# Mutating a minibinder against an Xre/MbcA/ParS-like antitoxin domain

How can a small protein grip a surface that mixes greasy side chains, charges and exposed backbone? Burying hydrocarbon is favorable, but burying a polar group is costly unless it finds a partner. An 88-residue minibinder faces this problem on an antitoxin Xre/MbcA/ParS-like toxin-binding domain-containing protein from Gammaproteobacteria.

Target sequence: MTSDQMTTDDLRSLAYTEAVELFEGDSKAADRWLSSPAHGLGGCAPGSLMKTKEGIEKVRTLIGQLERGVLP

Starting binder: MRIRYIEEDEKGRLRFEIEEPPEGVSEEEARLVVSVFEEAVNIAPGIAKSPERFLEKAERVLLLYKSLGILPSELVEKSIEALRRLLQ

Computed backbone of the complex, before any changes:
Amino acid sequence: MTSDQMTTDDLRSLAYTEAVELFEGDSKAADRWLSSPAHGLGGCAPGSLMKTKEGIEKVRTLIGQLERGVLP
Amino acid sequence: MRIRYIEEDEKGRLRFEIEEPPEGVSEEEARLVVSVFEEAVNIAPGIAKSPERFLEKAERVLLLYKSLGILPSELVEKSIEALRRLLQ
């Protein structure tokens, strides 16, 4: 999948979907994570970075790292 | 070092505090340990519904951050040790 041809809104929606999947479909938990400062993002809340394509990609990268680290 | 649960804030985030000051740890370092612990536990399910799964996921996030080198290993290890005491 290449993200360089998607709009910022498309990427944000994809990242949100990926965050909800990280929390096993619990959108409330995903929303809390998105609004909470994360050390994996230098202390920024993931949602605060999702205004630009670069920030969204940082968030998506962290989600992938968490999925590999928290898989059963 | 002991970390104590305080409350759930208005956004549903679980908040913790250090029960007693750790020896050889600055106040800033202690706040960082608590912050890492809070971040890890707020990814997990609520403790009242599935304590084992909650703590398991929190430990995995702490181990991930250690493996990534994002935070000093000693601080992450202190957080993991506190979490493992809760698992016992």
């Amino acid at each position: 999948m290449t993200s360089d041809q998607m709009t910022t809104d498309d990427l944000r929606s994809l990242a949100y979907t990926e965050a909800v999947e990280l929390f096993e479909g619990d959108s409330k938990a995903a929303d809390r994570w998105l609004s909470s400062p994360a050390h994996g993002l230098g202390g920024c809340a993931p949602g605060s970075l999702m205004k630009t394509k670069e920030g969204i990609e940082k968030v998506r990268t962290l989600i992938g790292q968490l999925e590999r680290g928290v898989l059963p | 070092m002991r970390i104590r649960y305080i409350e759930e804030d208005e956004k549903g985030r679980l908040r913790f505090e250090i029960e007693e000051p750790p020896e050889g740890v600055s106040e800033e370092e202690a706040r960082l340990v608590v912050s890492v612990f809070e971040e890890a536990v707020n990814i997990a399910p609520g403790i009242a519904k599935s304590p084992e799964r909650f703590l398991e996921k929190a430990e995995r996030v702490l181990l991930l951050y250690k493996s990534l080198g994002i935070l000093p290993s000693e601080l992450v290890e202190k957080s993991i040790e506190a979490l493992r005491r809760l698992l016992q």

All structures and changes in binding here are computed, not measured. Each variant mutates the running best, initially the starting binder, and only improvements carry forward.

## Leucine 64 to alanine

Q: Tell me whether leucine 64 to alanine affects binding.

A: It seems to: predicted binding weakens. Leu64, in the binder's second helix, rests against target Gln65 and Leu66. The variant cannot be placed reliably, but alanine is probably too short to reach them well.

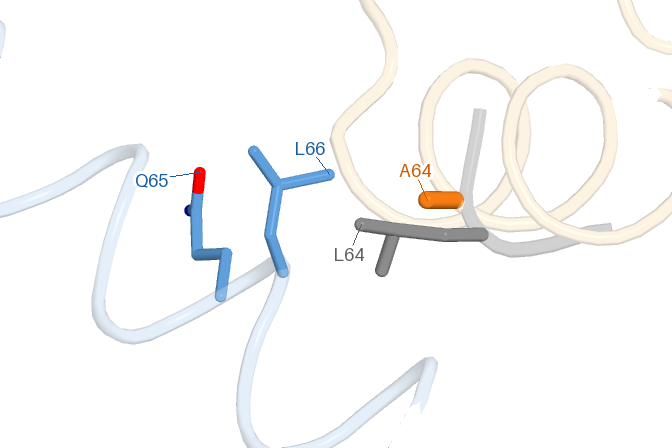
Leucine 64 to alanine, overlaid on the earlier pose near target Gln65 and Leu66, with the old side chain gray, the new orange and target residues blue. The close-ups each come from a single predicted structure, whose polar contacts are dashed; some don't hold up in repeat predictions, and the text doesn't count them.

## Lysine 11 to leucine, lysine 66 to arginine, leucine 68 to asparagine

Q: Relative to the running best, is this variant tighter or looser?

A: Much tighter, by prediction, and it becomes the running best. Loop position 11 still only grazes target Arg32, position 66 has no lasting contact, and Asn68 gives up target Gln65. Binder Leu32 and Ser35 gain packing with target His39, but the contacts hardly explain so large a gain.

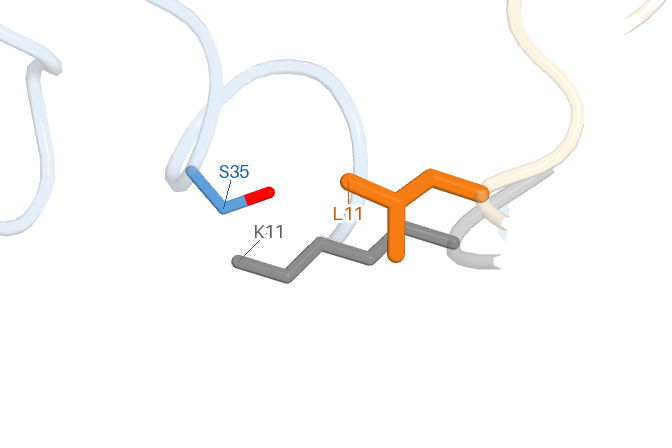
Lysine 11 to leucine, with target Ser35.

## Serine 35 to glutamate, glycine 46 to phenylalanine, isoleucine 47 to glutamate

Q: I'm planning these three mutations in the first helix. What happens to binding?

A: Predicted binding drops sharply, leaving no trustworthy pose. Binder Ser35 normally hydrogen-bonds to target His39, while positions 46 and 47 skim target Asp26 and Glu24. Added bulk or charge repulsion could be responsible.

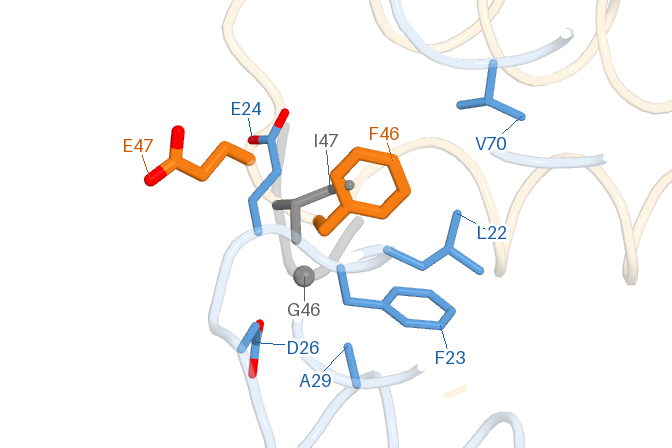
Isoleucine 47 to glutamate and glycine 46 to phenylalanine, near target Phe23, Glu24 and Asp26.

## Proline 45 to valine, arginine 60 to glutamine, glutamate 74 to serine, lysine 78 to histidine

Q: Tell me whether these mutations affect binding.

A: They seem to: predicted binding improves, and all four carry forward. Only position 60 contacts the target steadily, moving its hydrogen bond from the backbone of target Leu66 to that of Val70. Binder Ile47 and Val61 gain greasy contacts with target Leu22 and Leu66. No single mutation can be credited.

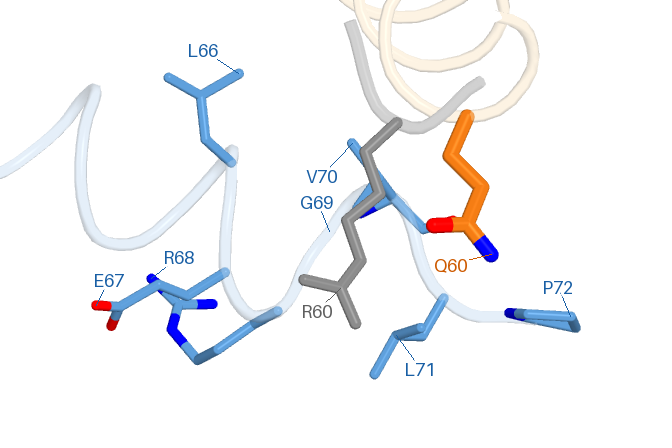
Arginine 60 to glutamine, near target Leu66, Gly69 and Val70.

## Serine 35 to glycine

Q: Is the serine 35 to glycine variant tighter or looser than the running best?

A: Looser, in the model. Glycine lacks the hydroxyl that hydrogen-bonds to target His39, and may also destabilize the first helix.

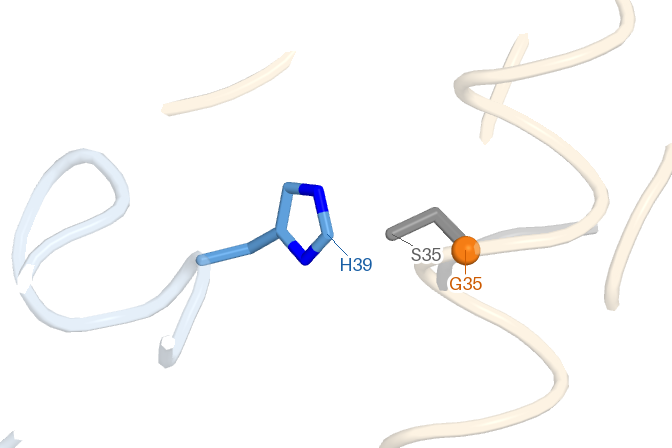
Serine 35 to glycine, with target His39.

## Glycine 12 to tryptophan, isoleucine 43 to leucine, arginine 53 to asparagine, leucine 64 to alanine

Q: What happens if I introduce these four?

A: Predicted binding decreases. Trp12 adds no firm contact, and Leu43 keeps isoleucine's partners, target Phe23, Trp33 and Leu66. Asn53 loses a salt bridge to target Glu24, and Ala64 only brushes target Gln65. Since Ala64 is unfavorable alone, it is a likely contributor.

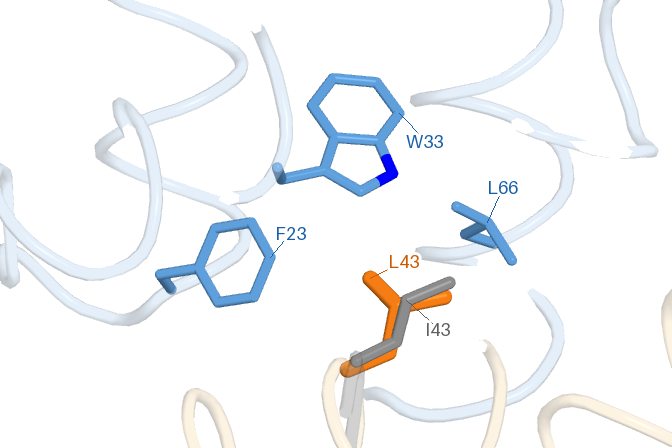
Isoleucine 43 to leucine, with target Phe23, Trp33 and Leu66.

## Asparagine 68 to methionine

Q: Tell me whether asparagine 68 to methionine affects binding.

A: It seems to: computed binding improves, giving a new running best. Asn68, late in the second helix, makes no lasting contact, whereas methionine reaches target Gly40. Its flexible, nonpolar chain plausibly covers the backbone that glycine leaves exposed. The gain comes although binder Arg53 loses its salt bridge and Gln60 its hydrogen bond.

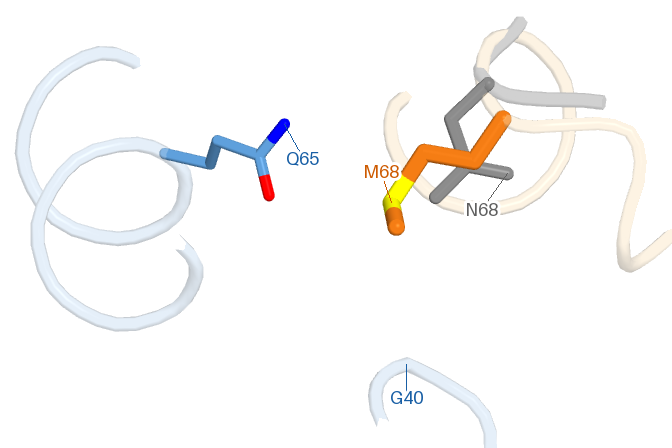
Asparagine 68 to methionine, with target Gly40 and Gln65.

## Arginine 13 to glutamate

Q: Is the arginine 13 to glutamate variant tighter or looser?

A: Neither; predicted affinity roughly matches, so arginine stays. On the binder's second strand, both residues lie against target Arg32 and hydrogen-bond to target Ser36. Glutamate adds a salt bridge to Arg32, which water may largely offset.

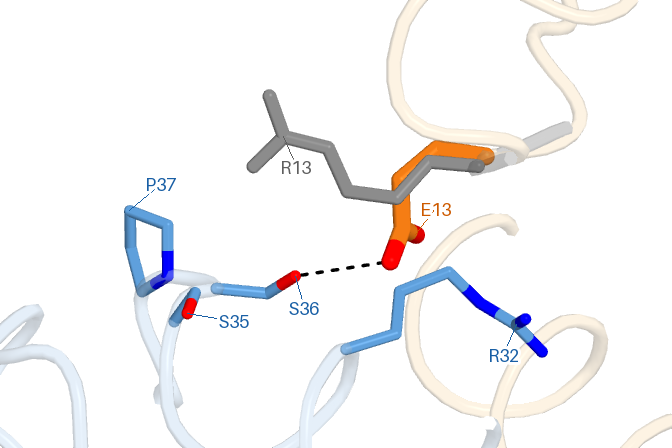
Arginine 13 to glutamate, near target Arg32 and Ser36.

## Leucine 11 to valine, leucine 64 to alanine, isoleucine 70 to valine

Q: I'm planning to shorten these three side chains. What happens?

A: Modelled binding decreases. Position 11 remains peripheral, Ala64 retreats from target Gln65 and Leu66, and loop residue 70 loosens its hold on target His39. New contacts from binder Met68 and Arg53 apparently cannot compensate.

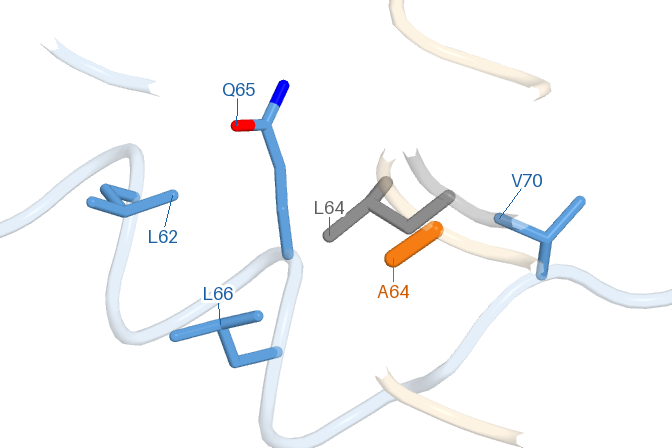
Leucine 64 to alanine, near target Gln65 and Leu66.

## Valine 36 to histidine, glutamate 39 to isoleucine, isoleucine 70 to glutamate

Q: Tell me whether this combination affects binding.

A: It seems to: predicted binding weakens greatly, and the pose becomes uncertain. All three original residues touch target His39, and binder Glu39 hydrogen-bonds to its backbone. Isoleucine's side chain cannot supply that bond, and the other mutations make nonpolar contacts polar. Any could be costly.

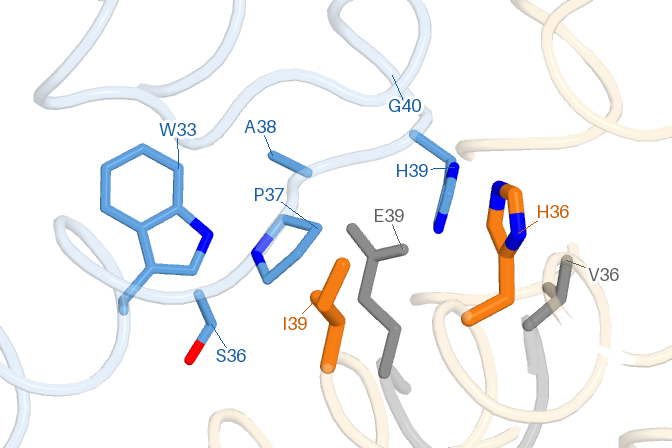
Glutamate 39 to isoleucine and valine 36 to histidine, near target Ala38 and His39.

## Leucine 55 to alanine

Q: What about leucine 55 to alanine: tighter or looser?

A: Neither; computed affinity is about the same, and leucine stays. Neither side chain at this second-helix position engages the target.

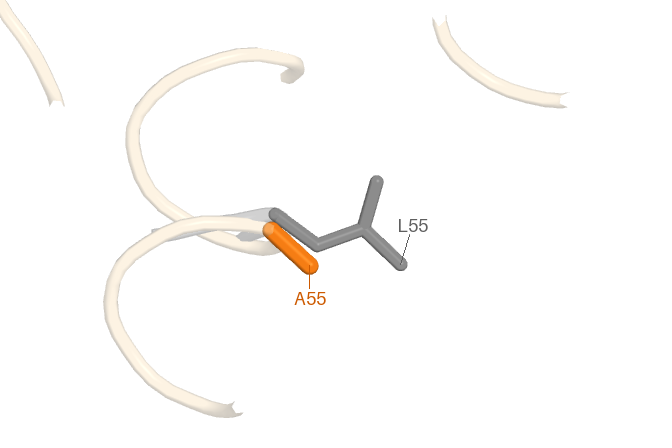
Leucine 55 to alanine, with no target residue close enough to draw.

## Leucine 64 to phenylalanine

Q: I'm planning to introduce leucine 64 to phenylalanine. What happens?

A: Predicted binding falls steeply. The ring keeps target Gln65 and Leu66 and adds Leu62, but binder Arg13, Glu39 and Ile47 lose packing elsewhere. Its bulk may shift the whole binder. With alanine also unfavorable, this position seems to need leucine's size.

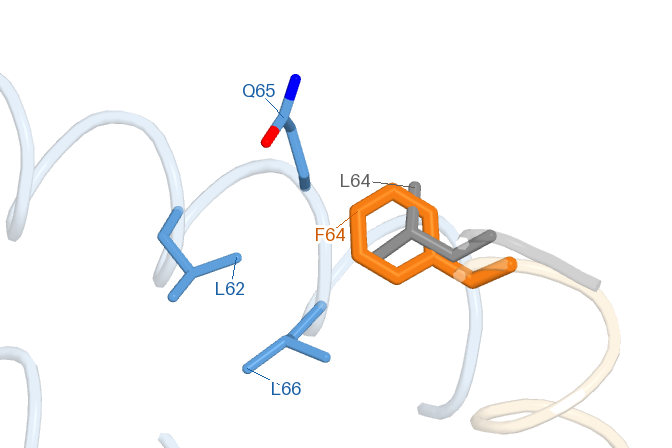
Leucine 64 to phenylalanine, with target Leu62, Gln65 and Leu66.

## Serine 35 to glutamine

Q: Tell me whether serine 35 to glutamine affects binding.

A: It seems to: modelled binding weakens greatly. Though polar, glutamine loses the hydrogen bond to target His39, and binder Ile70 also slips off that residue. Together with the glycine result, this suggests that a short hydroxyl side chain fits best.

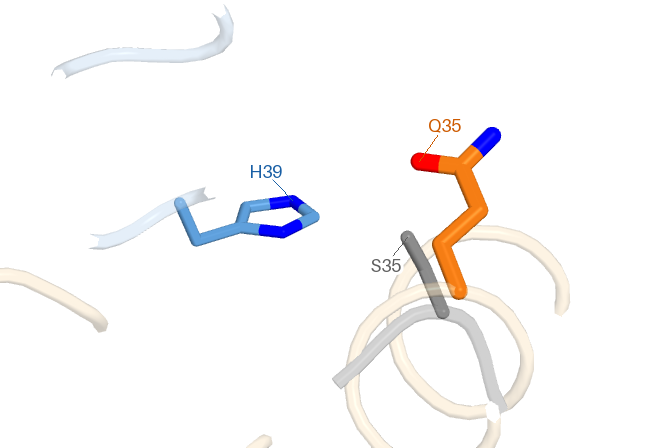
Serine 35 to glutamine, with target His39.

## Leucine 11 to serine, leucine 64 to phenylalanine, isoleucine 70 to leucine

Q: Relative to the running best, is this variant tighter or looser?

A: Far looser, by prediction. Ser11 stays marginal, Leu70 only skims target His39, and Phe64 again reaches target Leu62 while binder Ile47 leaves target Leu22. Phe64 alone could account for the decline.

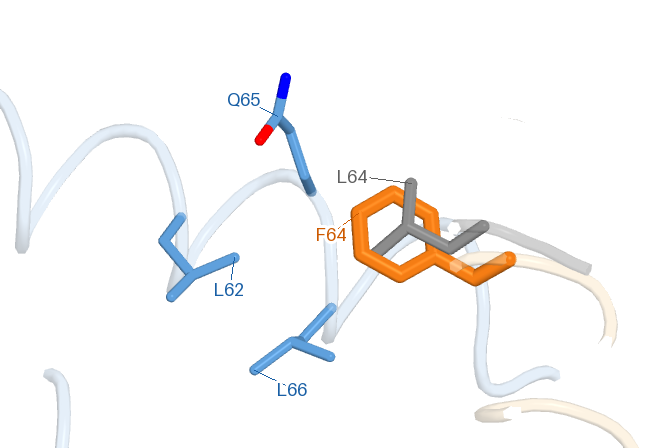
Leucine 64 to phenylalanine, with target Leu62, Gln65 and Leu66.

## Glycine 12 to phenylalanine, glutamate 39 to leucine, isoleucine 47 to valine, glutamine 60 to histidine

Q: What happens to binding with these four?

A: It is expected to decrease sharply, and no dependable pose emerges. Positions 12 and 60 start with only glancing contacts. Leu39 cannot replace glutamate's hydrogen bond to the target His39 backbone, and Val47 may fall short of target Leu22 and Phe23. The effects cannot be separated.

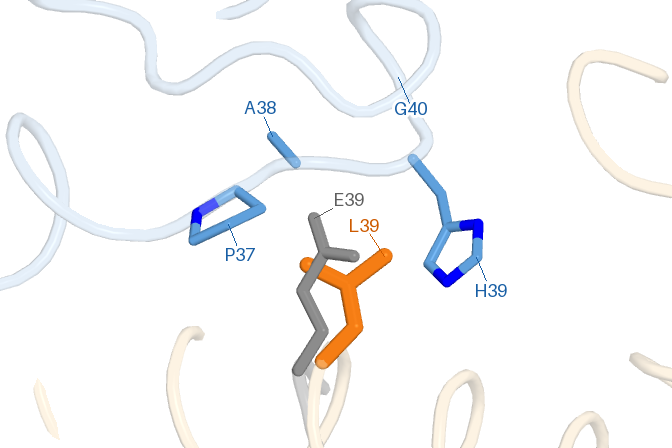
Glutamate 39 to leucine, overlaid on the earlier pose near target Ala38 and His39.

## Isoleucine 43 to aspartate

Q: Tell me whether isoleucine 43 to aspartate affects binding.

A: It seems to: predicted binding weakens severely. From the first helix, Ile43 nestles against target Phe23, Trp33 and Leu66. Aspartate hardly reaches the two rings, and this greasy patch probably cannot stabilize its charge.

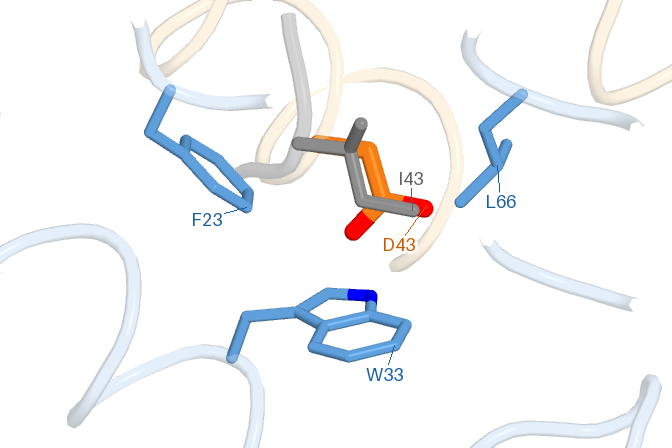
Isoleucine 43 to aspartate, with target Phe23, Trp33 and Leu66.

## Proline 72 to serine

Q: Is the proline 72 to serine variant tighter or looser?

A: Tighter, in the model, and it carries forward. Neither loop residue contacts the target steadily. Binder Ser35 gains packing with target His39, but so it does in the neutral Glu13 variant, leaving the improvement unexplained.

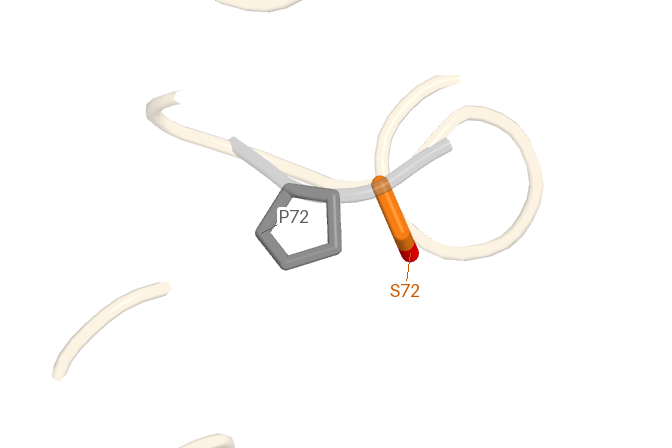
Proline 72 to serine, with no target residue close enough to draw.

## The final design

The Ser72 variant is the best overall, predicted to bind far better than the start. It also carries Leu11, Val45, Gln60, Arg66, Met68, Ser74 and His78.

Final binder: MRIRYIEEDELGRLRFEIEEPPEGVSEEEARLVVSVFEEAVNIAVGIAKSPERFLEKAEQVLLLYRSMGILSSSLVEHSIEALRRLLQ

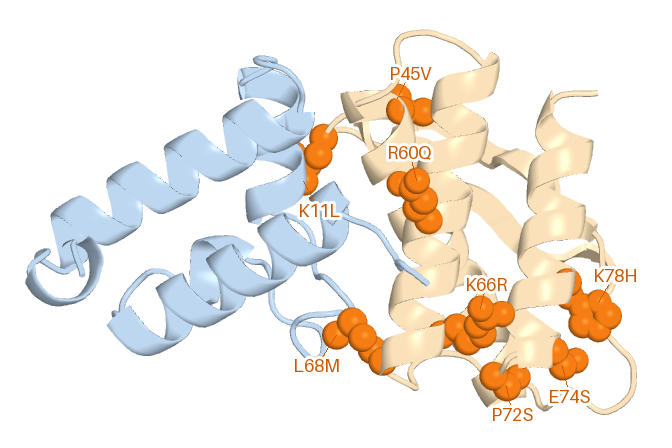
The final complex, with the target pale blue, the binder pale orange and side chains that differ from the start as orange spheres.

## What this target wants

The predictions favor covering the target's hydrophobic patch with medium-sized aliphatic side chains: binder Ile43 against target Trp33 and Leu66, Ile47 against Leu22 and Phe23, and Val61 and Leu64 against Leu66.

Around target His39, they favor binder Ser35 bonding to the histidine, Glu39 bonding to its backbone, and Val36, Tyr65 and Ile70 enclosing it. Binder Tyr65 also hydrogen-bonds to the backbone of target Gly40, which Met68 covers. Among these residues, only Ser35, Ile43, Leu64 and Met68 are tested by single mutations.

The predictions disfavor aspartate at binder position 43, alanine or phenylalanine at 64, and glycine or glutamine at 35. Salt bridges to target Glu24 and Arg32 appear optional.